# Minibinder variants against a phasin

The target was the polyhydroxyalkanoate synthesis regulator phasin from Bacillota.

Target sequence: MKDLLRKGLSFGLGLAVVSREQIEKFVDEMVKKGEVTSSESKDLIQDLMDKGEAQRREMNSFIHSQLEKMLKELNVSTKDDIERLEKRISDLETIVKNTENR

Starting minibinder: SQEADNDIRAYLLMQKIATAVVKAILEIAFLKPGSPEFKKKVREAMALVARSIRTVERVLREVRLSPRMRRKARSTVRGLKDIYEALIRDYNA

All structures and outcomes here were computed, and none was confirmed by experiment.

## Around target L15 and V17

The first design, M14F+F38W+L87N, ranked about level with the start, which remained the running best. Binder F14 lay against target L15 as methionine had, and N87 kept leucine's contact with target L4. Binder W38 only grazed target M1, where phenylalanine had rested, while binder I28 gained contact there, perhaps compensating.

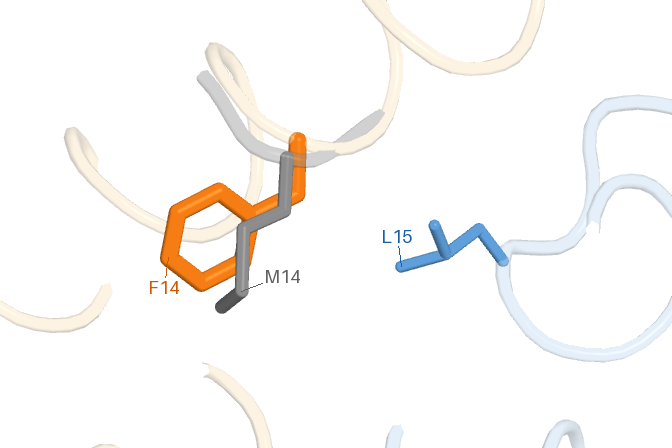
M14F beside target L15, with the old side chain gray, the new one orange and target residues blue. Only one of the repeated predictions is pictured each time, with dashes for its possible hydrogen bonds; only those that persist from model to model count as bonds in the text.

With A18I+I25P+K72L, predicted affinity decreased sharply. The binder could not be placed reliably. Previously, A18 had sat against target F11, L15 and V17, I25 had met target L4 and L5, and K72 had hydrogen-bonded to the backbone of target G14. Crowding, a proline within helix 1 and loss of a hydrogen-bond donor were all plausible causes.

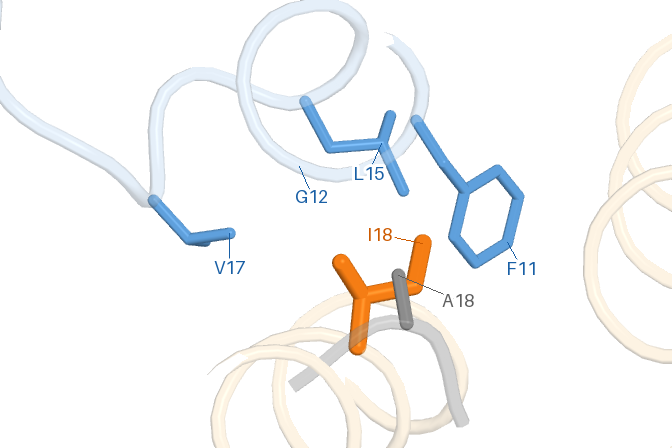
A18I among target F11, G12, L15 and V17.

T19D+L26I+R78Q ranked higher and became the running best. Binder D19 leaned on target V17, which threonine had only brushed, I26 stayed against target F26, and position 78 still made no lasting contact. Binder K72 gained a hydrogen bond to target Q55, while V22 left target V18. No single mutation could be credited.

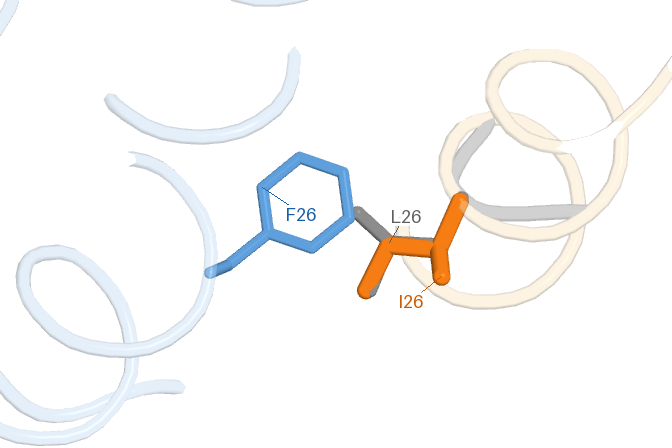
L26I beside target F26, with the old binder overlaid on the new pose.

Adding Q15M was expected to enhance affinity, and it was carried forward. This helix 1 glutamine had hydrogen-bonded to the backbone of target L15. Methionine gave up that bond but stayed against target V17, while binder V21 reached target F11, and binder V22 and I25 reached target F26. Some other contacts lapsed, but a nonpolar side chain may have suited this greasy patch better, since burying an amide means stripping away its water.

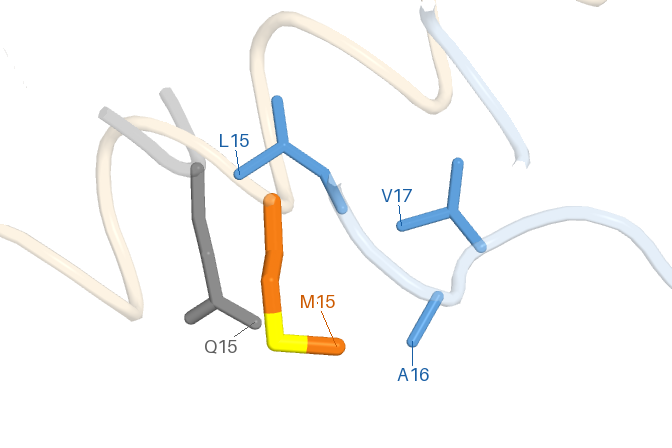
Q15M beside target L15, A16 and V17.

## The flanks near target L4 and M70

V22A+I25R+R68V underperformed the running best by a wide margin in silico and yielded no trustworthy complex. Binder V22 and I25 had both touched target F26, with I25 also meeting target L4, and R68 had lain along target F62. A charge among nonpolar neighbors at position 25 was a likely problem, though it was not tested alone.

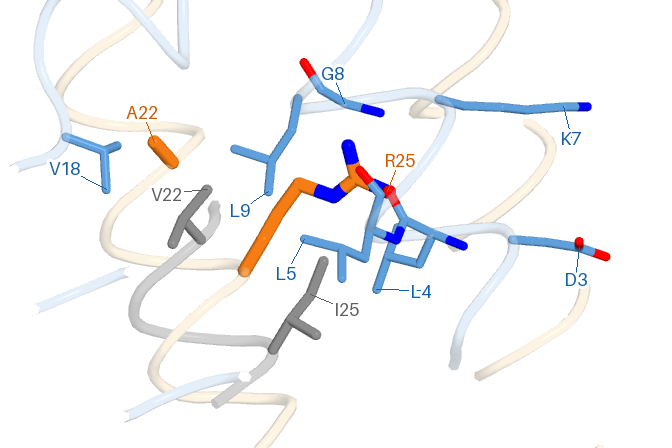
I25R and V22A near target L4, L5, G8 and V18.

D5M, early in helix 1, was expected to give a weaker binder. Both side chains rested on target M70, so the contacts did not explain the loss. Aspartate often stabilizes the beginning of a helix, which may have mattered.

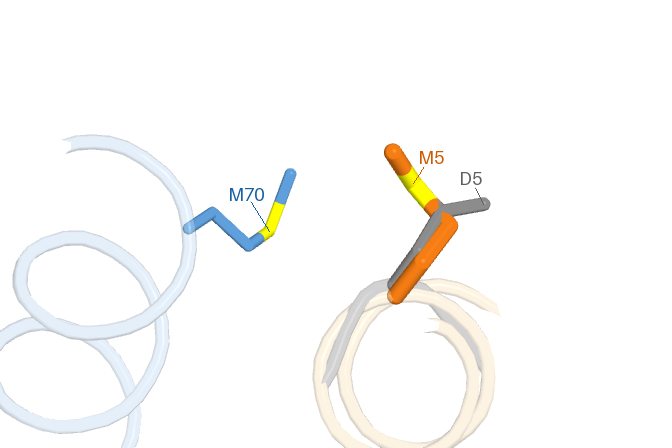
D5M beside target M70.

Predicted affinity decreased greatly for D5N+R68K+A86I. Binder N5 only skimmed target M70, K68 stayed on target F62, and the larger I86 reached target K7 as well as D3 and L4. Binder D82 gained a salt bridge to target K7, but D90 lost its hydrogen bond to the backbone of target M1. Changes on either flank could have been responsible.

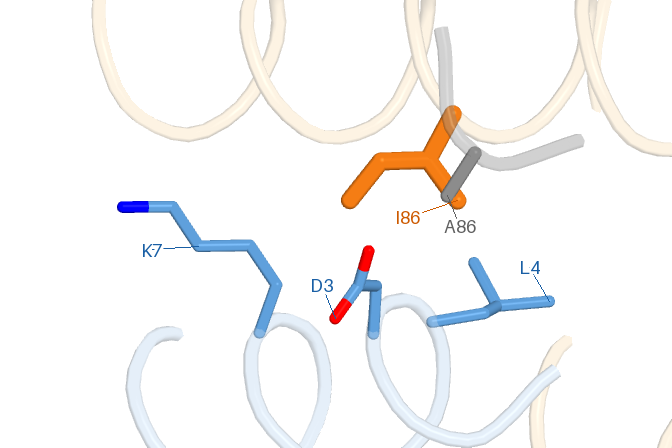
A86I beside target D3, L4 and K7.

## The central patch at target F11 and L15

M14F on its own ranked far lower than the running best. The ring kept methionine's contact with target L15, but binder M15 lost target V17 and binder V21 lost target F11, suggesting that helix 1 had shifted. The first design had carried this mutation without a net penalty, so its cost apparently depended on the surrounding sequence.

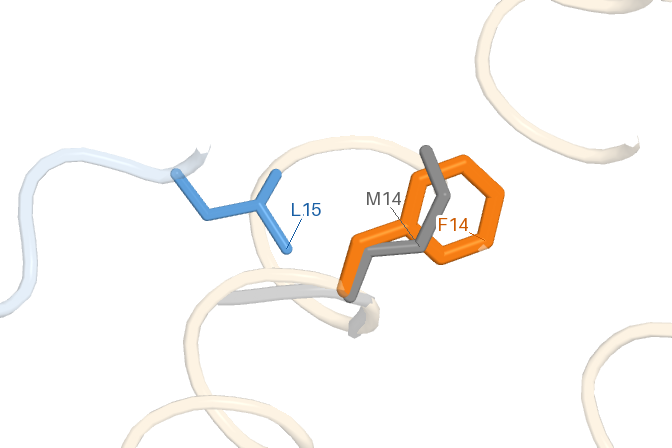
M14F beside target L15, with the old binder overlaid on the new pose.

A18I alone was expected to reduce affinity severely. Alanine had nestled among target F11, L15 and V17, whereas isoleucine left no dependable arrangement of the chains. The site probably had room for a methyl group and little more.

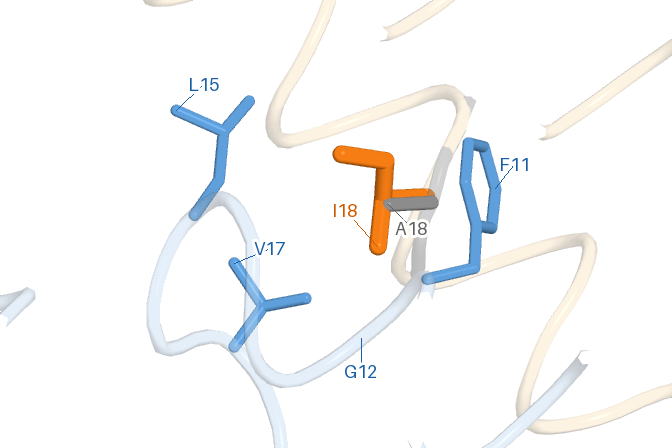
A18I facing target F11, G12, L15 and V17.

S1Q+A29H+L80Y was expected to be a much weaker binder. Binder Q1 kept the backbone hydrogen bond to target E73, position 29 switched from target E29 to target L5, and Y80 remained on target F11. Binder M14, V21 and V22 lost their respective contacts with target L15, F11 and F26. The larger side chains may have pried the central interface apart.

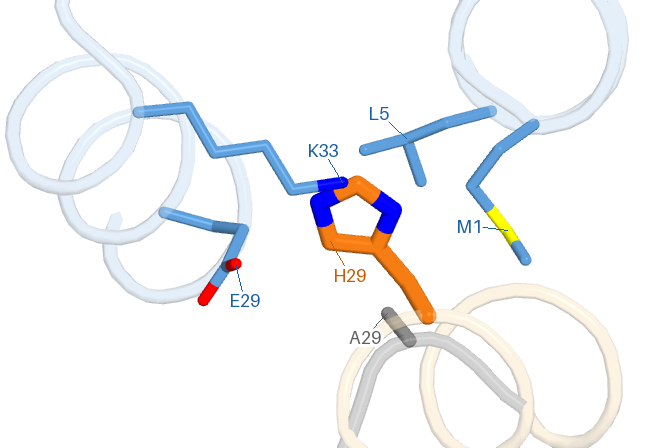
A29H near target M1, L5, E29 and K33.

A18V also greatly underperformed in silico. Valine kept alanine's partners and additionally touched target G12, while binder M14 lost target L15. Because glycine has no side chain, the new contact suggested pressure against the target backbone. An added contact need not mean a better fit.

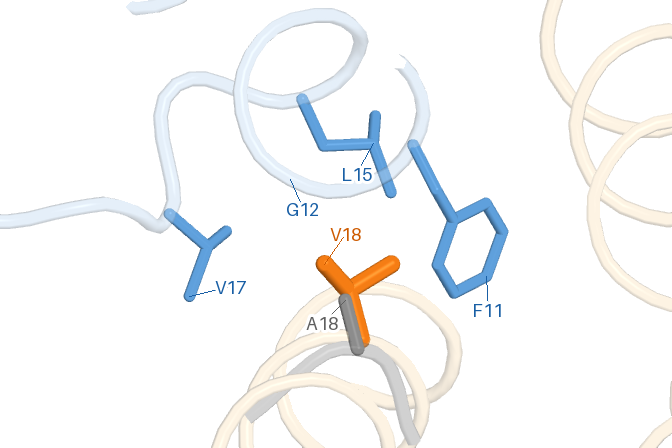
A18V among target F11, G12, L15 and V17.

## Helix 1 opposite target Q22 and F26

Predicted affinity decreased with I26K. Isoleucine had touched target Q22 and F26, and lysine retained only the latter. Binder M15, V21 and V22 also lost nonpolar contacts. A flexible, charged side chain seemed a poorer partner for the aromatic ring.

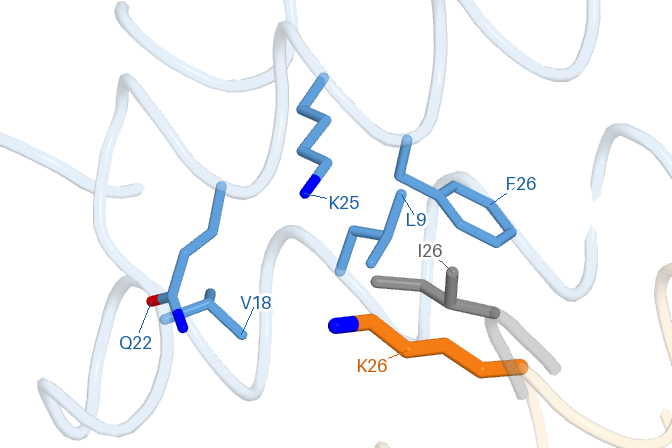
I26K near target Q22, K25 and F26.

I26L, which restored the starting residue, outperformed in silico and became the running best. Leucine kept target Q22 and F26 and also reached target K25. It branches farther from the backbone than isoleucine and favors helices more, either of which could have helped. The earlier gain from T19D+L26I+R78Q therefore probably came from elsewhere than position 26.

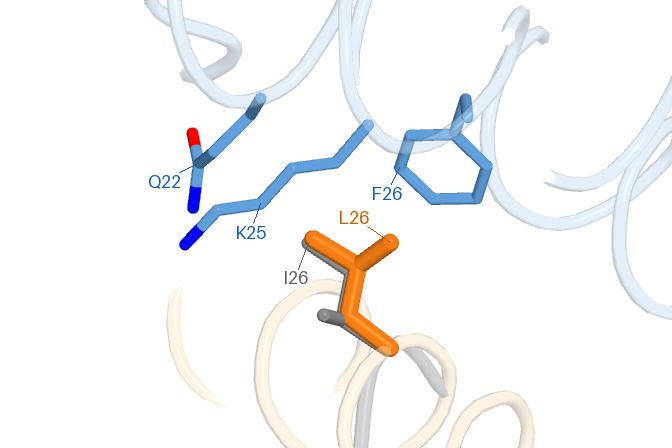
I26L beside target Q22, K25 and F26.

V22I+L80R+A86G ranked far lower than this new running best, and its placement on the target was uncertain. Binder V22 had contacted target F26, while L80 and A86 in helix 3 had contacted target F11 and L4, respectively. Extra bulk, a buried charge or a helix-loosening glycine might each have contributed.

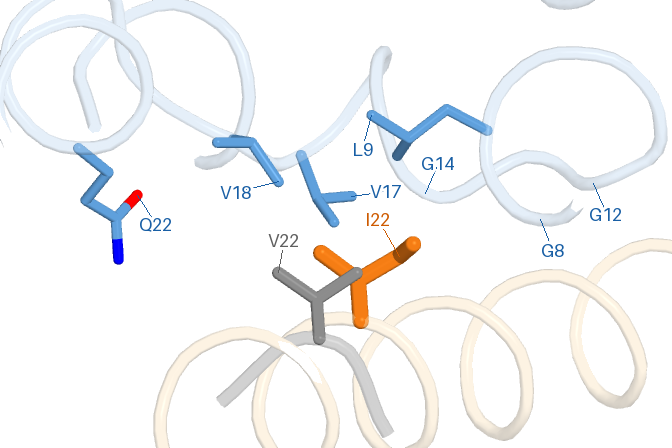
V22I near target G12, V17, V18 and Q22.

## Along binder helices 1 and 3

Y11I+F30Y+R68L left predicted affinity essentially unchanged and was not kept. Binder I11 held target M59 but lost target I63, and Y30 held target E29 but lost target K25. Binder L68 stayed on target F62 without arginine's salt bridge to target E58. These positions seemed tolerant, although opposing effects could have canceled.

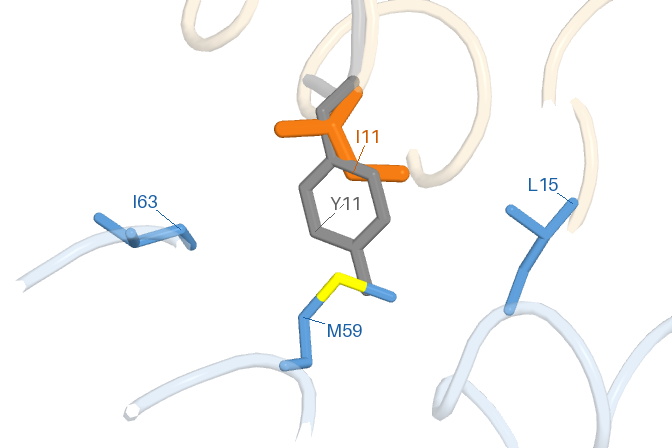
Y11I near target L15, M59 and I63.

A much weaker binder was expected from A18F. Phenylalanine met target F11, L15 and V17 just as alanine had, while binder L26 lost target Q22. Together with the valine and isoleucine results, this pointed to size as the limit at position 18, whatever the side chain's shape.

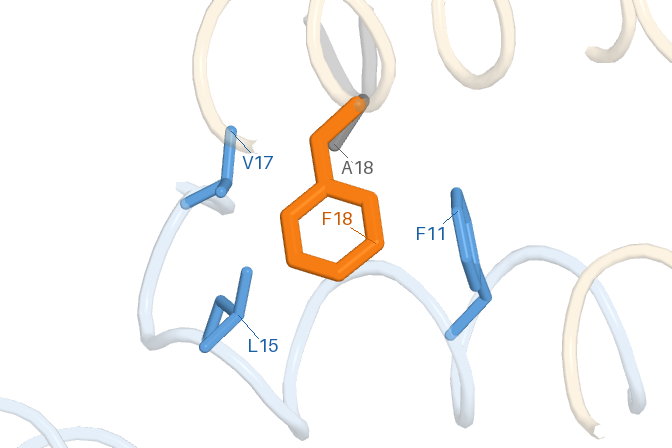
A18F among target F11, L15 and V17.

V22S ranked lower. Serine still touched target F26, but binder L26 drew away from target Q22. A small hydroxyl-bearing side chain presumably offered the ring less nonpolar surface than valine did.

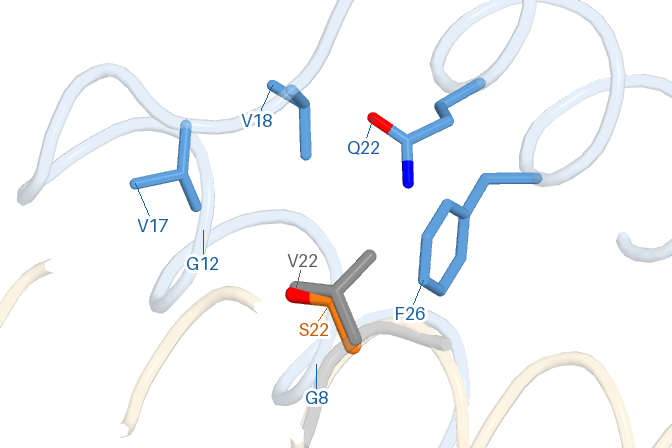
V22S near target V18, Q22 and F26.

L87M, late in helix 3, was expected to reduce affinity. Either residue lay against target L4, leaving no clear cause in the contacts. Methionine's greater flexibility may have made it costlier to hold in place.

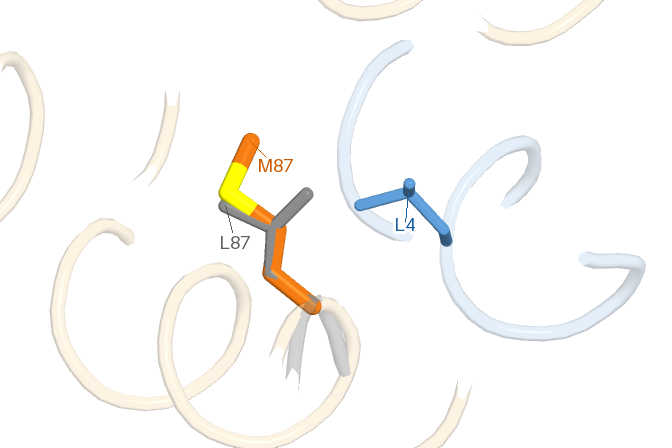
L87M beside target L4.

For A4D+M15Q+R64S, predicted affinity decreased steeply. Binder D4 hydrogen-bonded to target Q66, but lost alanine's contact with target M70 and brought its negative charge near target E73. Binder Q15 regained its bond to the backbone of target L15, and loop position 64 had no stable contact before or after. Charge repulsion and removal of the favored methionine likely outweighed the new hydrogen bonds.

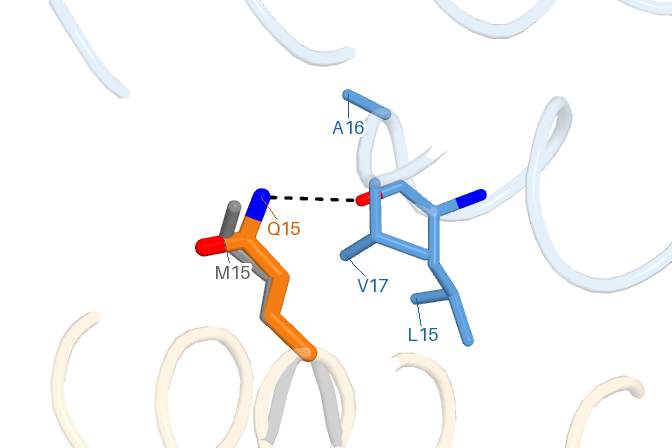
M15Q beside target L15, A16 and V17, with the old binder overlaid on the new pose.

## The interface as a whole

The best design overall carried Q15M+T19D+R78Q relative to the start. It ranked far higher than the start and had a confidently predicted interface.

Best design: SQEADNDIRAYLLMMKIADAVVKAILEIAFLKPGSPEFKKKVREAMALVARSIRTVERVLREVRLSPRMRRKARSTVQGLKDIYEALIRDYNA

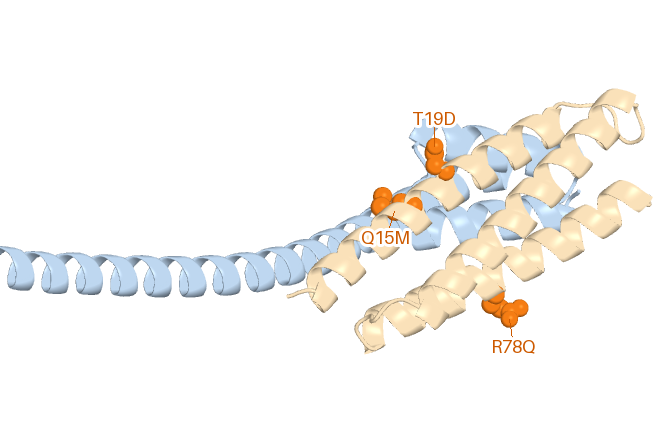
The whole complex, with the target pale blue, the binder pale orange and side chains that differ from the start as orange spheres.

The predictions favored a closely fitted nonpolar face on binder helix 1. That meant a tiny alanine at 18 against target F11, L15 and V17, methionines at 14 and 15 beside it, and valine at 22 and leucine at 26 against target F26. Binder I25, never changed alone, spanned target L4 and F26.

On helix 3, leucine was preferred to methionine at 87, against target L4. Binder T76, L80 and I83 covered target F11. The modelled polar links ran from binder D7, K72, R89 and D90 to target Q66, the G14 backbone, D3 and the M1 backbone, respectively, although their separate contributions were untested.

The predictions argued against enlarging binder A18, placing polar or charged side chains at 22 or 26, replacing D5, or adding phenylalanine alone at 14. They also disfavored trading the nonpolar side chain at 15 for a hydrogen bond.